User: The target is a bacterial bleomycin resistance protein.

Target sequence: MTQFLCAEPQLYVQDLDRALHFYTVQLGFSAAFVYGEPPFYTQVVRGGARLNLRHEDEPVIEPTRRERESLITATIALDDADALYAEYTAAGVPFAQALREEPWGARTFLVRDPDGNLLLFAGAGRS

Starting nanobody: QVQLVESGGGLVQPGRSLRLSCAASGYSIRPYPAAWYRQAPGKQRELVASILVSGKTEYADSVKGRFTISRDNGKNTVYLQMNSLKPEDTAVYYCNVNGSSYWGQGTQVTVSS

The two are predicted to dock like this:
């Protein structure tokens, strides 16, 4: 029986160097590989979270609509959203949404990457 | 084995300069951004300076104009030139390449009159 192992979101960026810097220096991911000369494709990982970053010359999603409708690019599940929020605040990460508690008890915040990709970080509620 | 080894710290008087080095081994730093962080006793670690693969640099407001990050891919090394040092710069300084979660023991910088 074939087993599904994971899914890996594909994010599109207009400047791979800038994106790689953001995900590694500010968000604490590491590049699993950097492909191409010049580079055009990389995978960044942190724990179980894996994101593929691919260079495109033009946005693949209309940027104004993405912001207006809060079109989430990926949700990243966390064991402790409060601890990560503190880490990211110290790193100067630009939040699209500050840490809040949702009506069902989850703790969430949104990060906007340099290309406008919206990442929803979500942890279980405190206790 | 992948290693980052920081060096060049020390005790200096205010207004003096130091140059920190971060030597990488076990892989090439060329395809990755690099950064320097610092942590003073009882405070959170803060980003001090970063350098993109393209060579573009970014700095914390508290160090702009005084510190310069650079890299030498041939020597597989990242540098932080720290000029006009102030007591507020006293901290352990850590380098990072490729967002590695490895935070070695760092190099102590102490600025005191």
């Amino acid at each position: 029986m074939t087993q599904f192992l994971c899914a890996e979101p594909q994010l599109y960026v207009q400047d791979l160097d800038r994106a790689l810097h953001f995900y590694t220096v500010q968000l604490g991911f590491s590049a699993a590989f950097v492909y191409g000369e010049p580079p055009f494709y990389t995978q960044v990982v942190r724990g179980g979270a894996r994101l593929n970053l691919r260079h495109e010359d033009e946005p693949v999603i209309e940027p104004t609509r993405r912001e207006r409708e809060s079109l989430i690019t990926a949700t990243i599940a966390l064991d402790d959203a409060d601890a990560l929020y503190a880490e990211y605040t110290a790193a100067g990460v630009p939040f699209a949404q500050a840490l809040r508690e949702e009506p069902w008890g989850a703790r969430t915040f949104l990060v906007r990457d340099p290309d406008g990709n919206l990442l929803l970080f979500a942890g279980a509620g405190r206790s | 084995q992948v290693q980052l080894v920081e060096s060049g710290g020390g005790l200096v008087q205010p207004g003096r300069s130091l140059r920190l080095s971060c030597a990488a081994s076990g892989y090439s730093i060329r395809p990755y951004p690099a950064a320097w962080y610092r942590q003073a006793p009882g405070k959170q670690r803060e980003l001090v300076a970063s350098i993109l693969v393209s060579g573009k640099t970014e700095y914390a407001d508290s160090v702009k104009g005084r510190f310069t990050i650079s890299r030498d891919n041939g020597k597989n090394t990242v540098y932080l030139q720290m000029n006009s040092l102030k007591p507020e710069d006293t901290a352990v300084y850590y380098c990072n390449v490729n967002g590695s979660s490895y935070w070695g023991q760092g190099t102590q910088v102490t600025v005191s009159s």

All structures and binding effects here are computational predictions, with no experimental measurements behind them.

Numbering each chain sequentially, what does S50D in the nanobody's CDR2 do?

Model: It is predicted to diminish binding. The binder's S50 hydrogen-bonds to the target's H21 and rests against it. The mutant has no reliable pose, but a charged carboxylate may be harder to accommodate there than a small, neutral hydroxyl. The starting design remains the baseline.

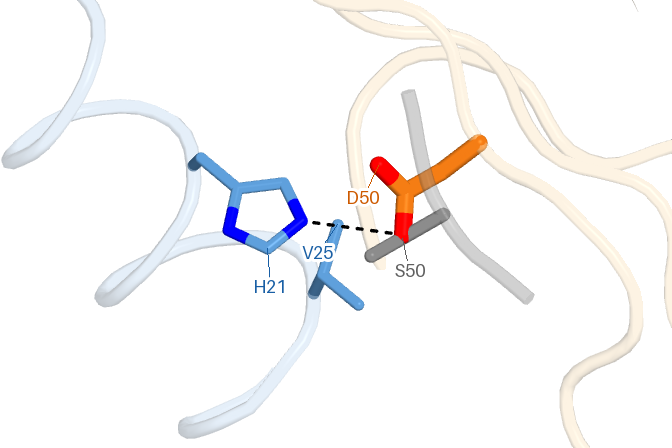
S50D beside target H21 and V25, with the old side chain gray, the new one orange and target residues blue. Each close-up shows one of several predicted models, with close polar atoms joined by dashes; only those that persist from model to model count as bonds in the text.

User: What about L52P, also in CDR2?

Model: The modelled interface deteriorates. L52 lies against D17 and H21 on a target helix. Proline has less reach and constrains the backbone, either of which could disturb that fit, though the model cannot place this mutant with confidence.

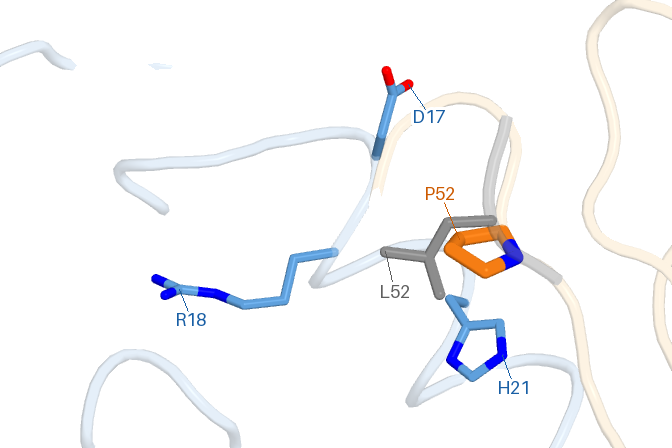
L52P with target D17, R18 and H21.

User: And L52Q?

Model: The calculation disfavors it and finds no dependable pose. Glutamine is long enough to replace leucine, but its flexible, polar side chain may cover the target's D17 and H21 less effectively.

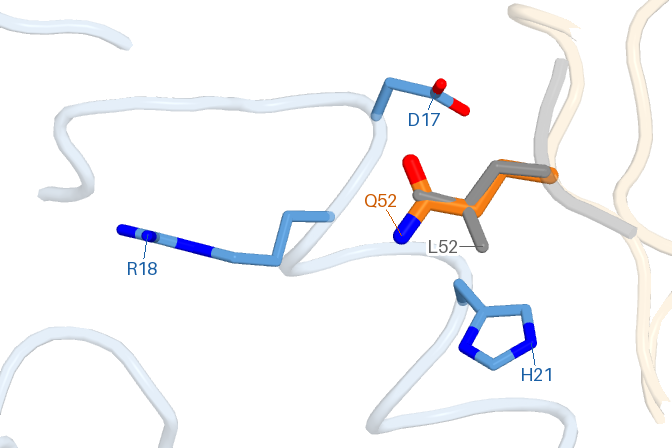
L52Q near target D17, R18 and H21.

User: How does Y32H in CDR1 fare?

Model: This mutant is less likely to bind, by the model. Y32 sits against A31 and V34, two nonpolar strand residues of the target. A more polar ring may suit them poorly, although the mutant's placement is too uncertain to show that.

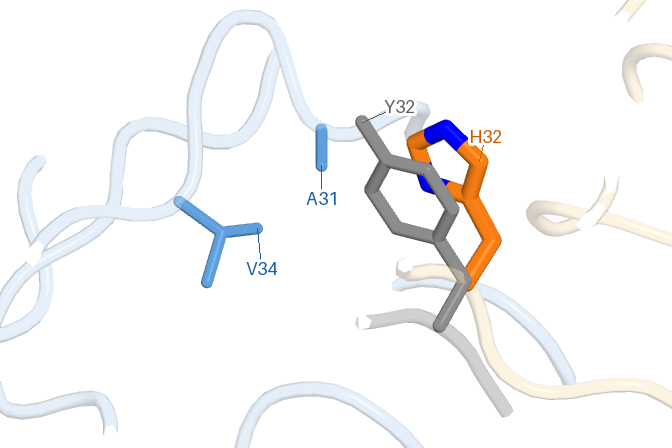
Y32H alongside target A31 and V34.

User: What happens with G99Y in CDR3?

Model: The modelled interaction gets weaker, and no convincing pose emerges. G99 only grazes the target's T24, F29 and S30. Light contact need not mean spare room: tyrosine could crowd these residues, or the loop may depend on glycine's flexibility.

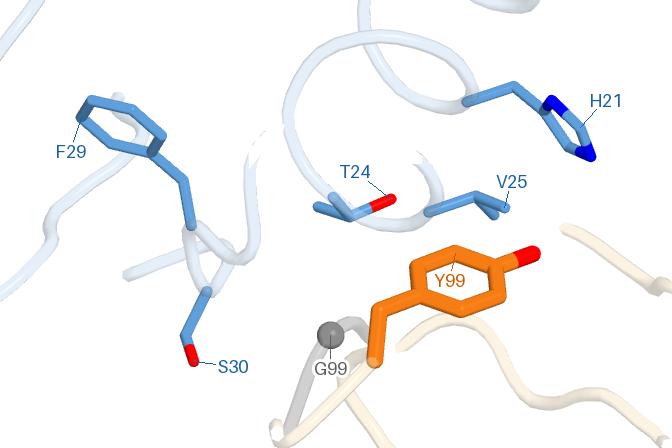
G99Y amid target H21, T24, V25, F29 and S30.

User: What does L52E do?

Model: It is predicted to diminish binding. Glutamate puts a negative charge where leucine touches the target's D17 and H21. Repulsion from D17 is plausible, but it remains an inference without a trustworthy pose.

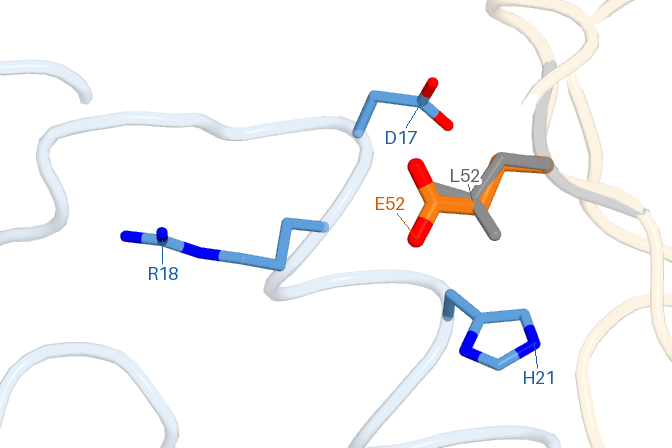
L52E laid onto the baseline's pose, with target D17, R18 and H21.

User: And S54A in CDR2?

Model: The modelled interface deteriorates. S54 hydrogen-bonds to the target's D17 through both its backbone and its side chain. The mutant's pose is uncertain, but alanine lacks the hydroxyl, so losing that side-chain bond is the likely cost.

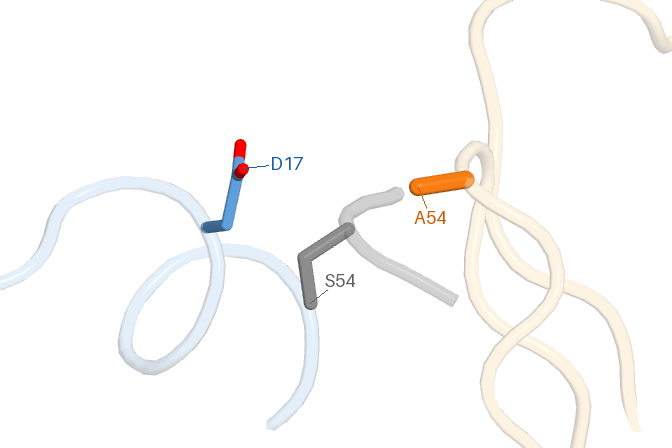
S54A next to target D17.

User: How about P31R in CDR1?

Model: This mutation is predicted to boost binding. P31 simply rests on the target's V34. Arginine keeps that contact, hydrogen-bonds to the backbone of V34 and G36, and forms a salt bridge with E37. The binder's neighboring R30 also gains a salt bridge to E37. A long, positive side chain seems well matched to this acidic loop and its available backbone oxygens. The P31R mutant becomes the baseline.

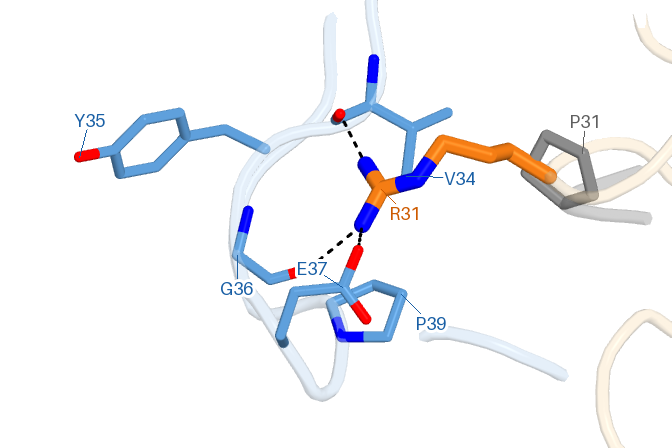
P31R with target V34, Y35, G36, E37 and P39.

User: On that baseline, what does P33A in CDR1 do?

Model: The modelled interaction gets much weaker. P33 nestles against L20 and H21 on the target helix. Alanine offers less nonpolar surface and loosens the backbone, and with no reliable pose for the mutant, the two effects cannot be separated.

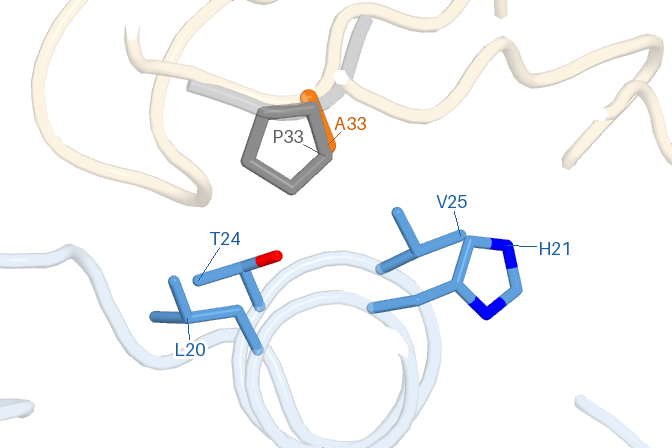
P33A beside target L20, H21, T24 and V25.

User: What about S100H in CDR3?

Model: Predicted binding is essentially unchanged. S100 hydrogen-bonds to the backbone of the target's G28, and to S30 through both its own backbone and its side chain. Histidine gives up those bonds and leans on G28 instead. The new packing may offset the loss, or the bonds may contribute little. The baseline keeps S100.

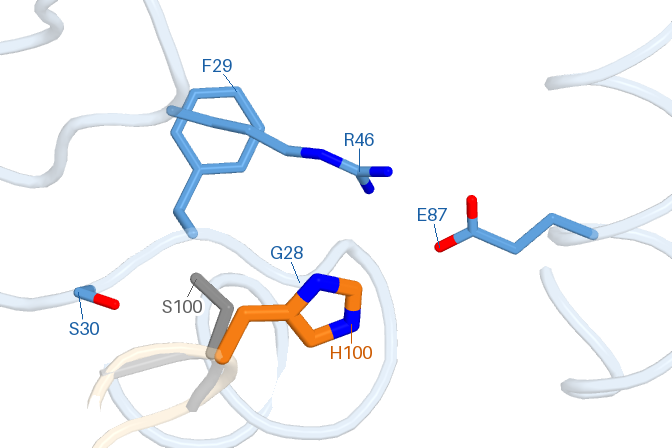
S100H with target G28, F29, S30, R46 and E87.

User: And R31M?

Model: The calculation strongly disfavors it and settles on no credible pose. Methionine is long and could still touch the target's V34, but it cannot reproduce arginine's salt bridge to E37 or its side-chain bonds to the V34 and G36 backbone. Length alone appears insufficient.

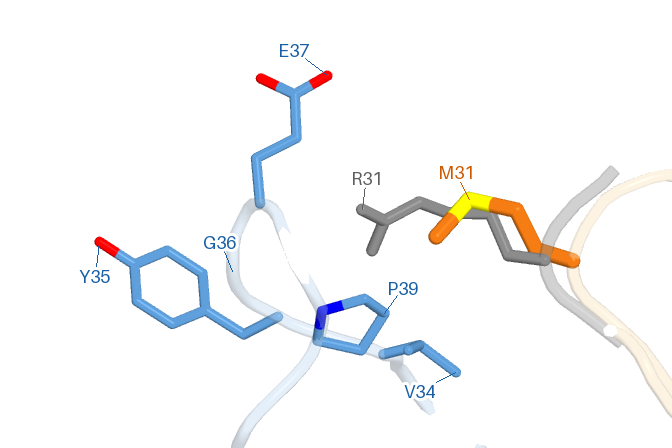
R31M near target V34, Y35, G36, E37 and P39.

User: How does R31H compare with the baseline?

Model: It is less likely to bind, by the model. Histidine can donate a hydrogen bond, but it is shorter than arginine and mostly uncharged at neutral pH. It probably cannot engage the target's V34, G36 and E37 together, though its position is unresolved.

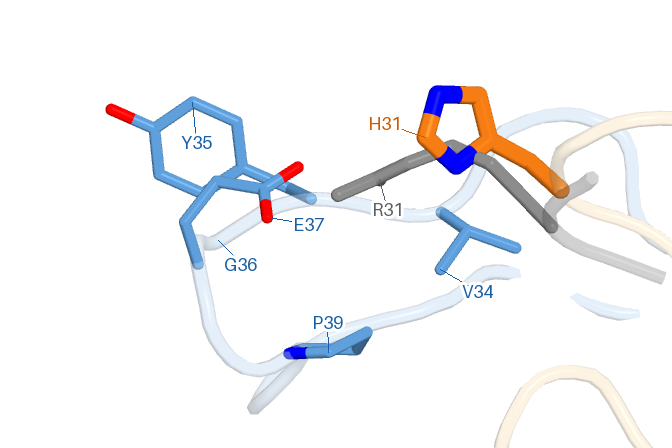
R31H alongside target V34, Y35, G36, E37 and P39.

User: What does E58Q in CDR2 change?

Model: The modelled interface is about as good as before. Glutamate and glutamine both just brush the target's H21, so the charge at this peripheral position seems to matter little. The mutation is not carried forward.

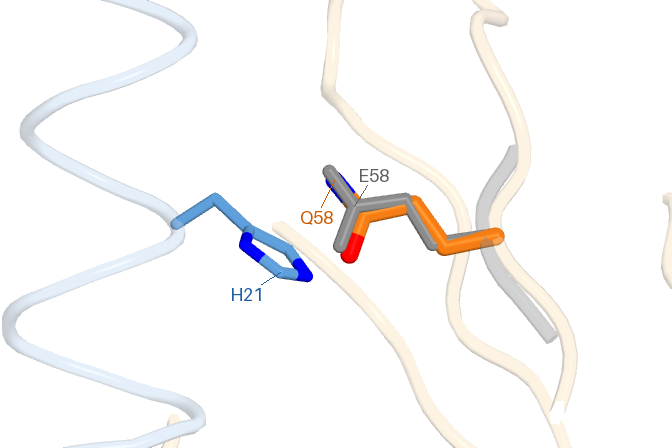
E58Q near target H21.

User: What about L52I?

Model: The modelled interaction gets weaker. Isoleucine is about as hydrophobic as leucine but branches closer to the backbone, which may spoil the fit against the target's D17 and H21. The pose is uncertain, yet the outcome suggests that shape matters here as well as polarity.

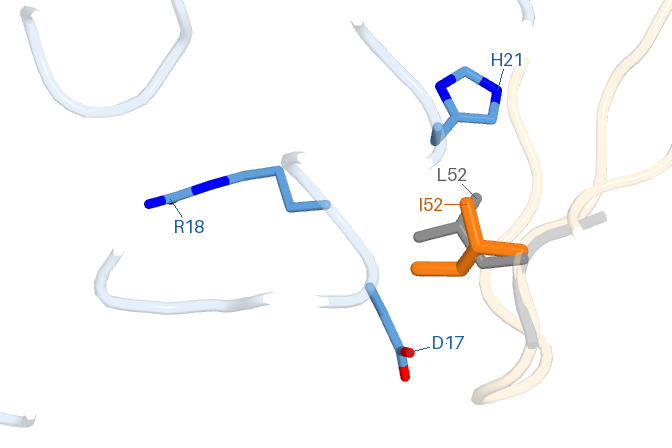
L52I with target D17, R18 and H21.

User: And R31Y?

Model: It is predicted to diminish binding sharply, and the model cannot place it reliably. Tyrosine has bulk and a hydroxyl, but no positive charge for the target's E37 and fewer donors for the V34 and G36 backbone. Taken with methionine and histidine, this points to arginine's combination of reach, charge and hydrogen bonding.

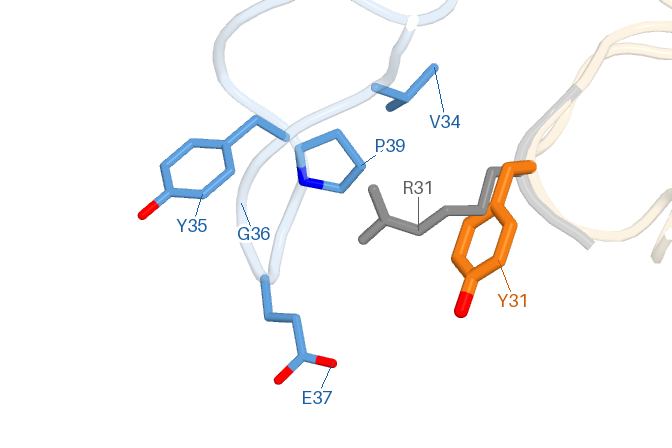
R31Y beside target V34, Y35, G36, E37 and P39.

User: What happens with P33Y?

Model: The modelled interface deteriorates badly, leaving no dependable pose. Tyrosine may be too large for proline's place against the target's L20 and H21. Since the smaller alanine also fares poorly, proline's compact ring and fixed backbone probably suit this spot particularly well.

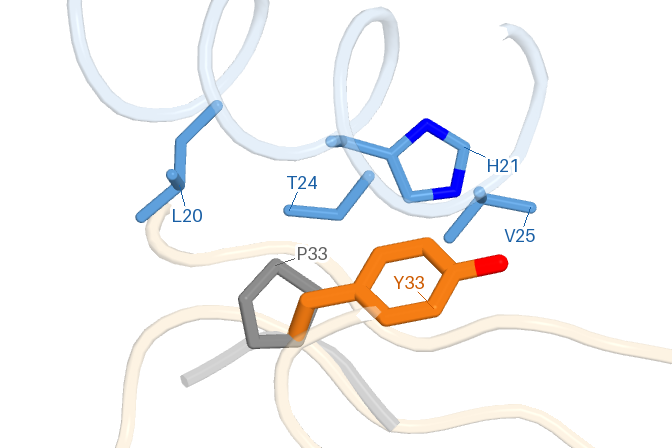
P33Y laid onto the baseline's pose, with target L20, H21, T24 and V25.

User: How does L52Y fare?

Model: The modelled interaction gets much stronger. Tyrosine retains leucine's contacts with the target's D17 and H21 and extends to R18. Its broad, flat ring probably covers this face of the helix in a way that leucine, isoleucine, proline, glutamine and glutamate cannot. Aromatic rings often pack well against histidine and arginine, so charged or polar target residues can still offer a packing surface. L52Y joins P31R in the baseline.

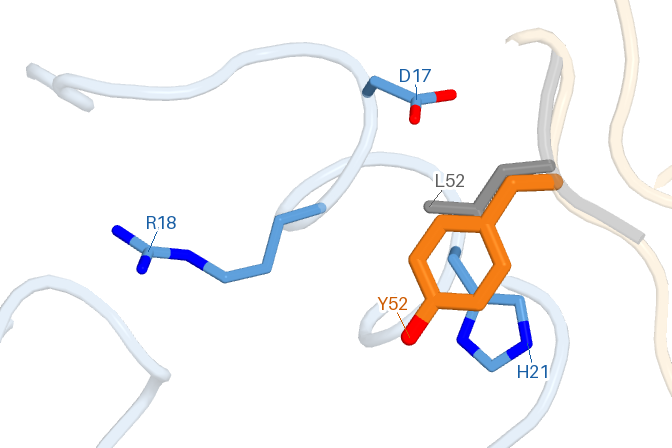
L52Y against target D17, R18 and H21.

User: What does Y32V do on that baseline?

Model: It is favored by the calculation. Y32 packs against the target's A31 and V34, whereas valine only skims those two and L20. Elsewhere, the binder's S100 gains a backbone-to-backbone hydrogen bond with the target's F29. The lighter local contact does not itself explain the gain, but a compact, nonpolar residue may let the loops settle better. That would fit the predicted loss with the more polar histidine, although that comparison uses an earlier baseline. Y32V is kept.

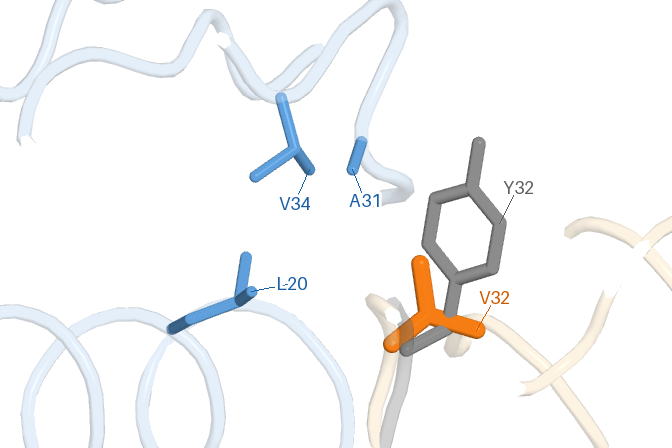
Y32V with target L20, A31 and V34.

User: Which design comes out best overall?

Model: The one combining P31R, Y32V and L52Y. It is far more likely to bind than the starting nanobody, by the model, and its predicted interface is confident.

Final sequence: QVQLVESGGGLVQPGRSLRLSCAASGYSIRRVPAAWYRQAPGKQRELVASIYVSGKTEYADSVKGRFTISRDNGKNTVYLQMNSLKPEDTAVYYCNVNGSSYWGQGTQVTVSS

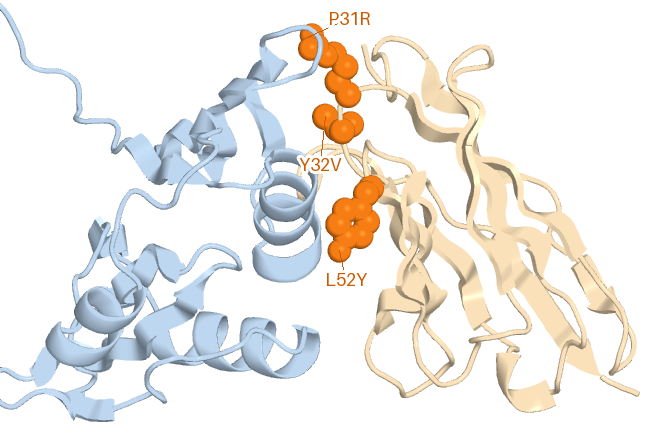
The whole final complex, with the target pale blue, the binder pale orange and side chains that differ from the start as orange spheres.

User: So what does this target want from a binder?

Model: Along the target helix, the predictions favor a broad aromatic side chain at binder position 52, covering D17, R18 and H21, and proline at 33, against L20 and H21. Small hydroxyl side chains suit the positions nearby: S50 bonds to H21, and S54 to D17, which also engages the backbone of the binder's V53 and S54.

At the target's V34 to E37 stretch, they favor arginine at 31, which provides packing, backbone hydrogen bonds and a salt bridge, with the binder's R30 also pairing with E37. Next door, compact, nonpolar valine is preferred at 32.

In CDR3, N98, S100 and S101 hydrogen-bond along the target's G28 to A31, while framework L47 rests on the target's V25. Of these binder positions only 100 is varied, and it tolerates histidine, much as 58 tolerates glutamine.

The predictions argue against acidic residues at 50 or 52; proline, glutamine or isoleucine at 52; histidine at 32; alanine at 54; tyrosine at 99; and replacing R31 or P33 with any of the alternatives tried. Those mutants all lack reliable poses, so the structural reasons remain tentative.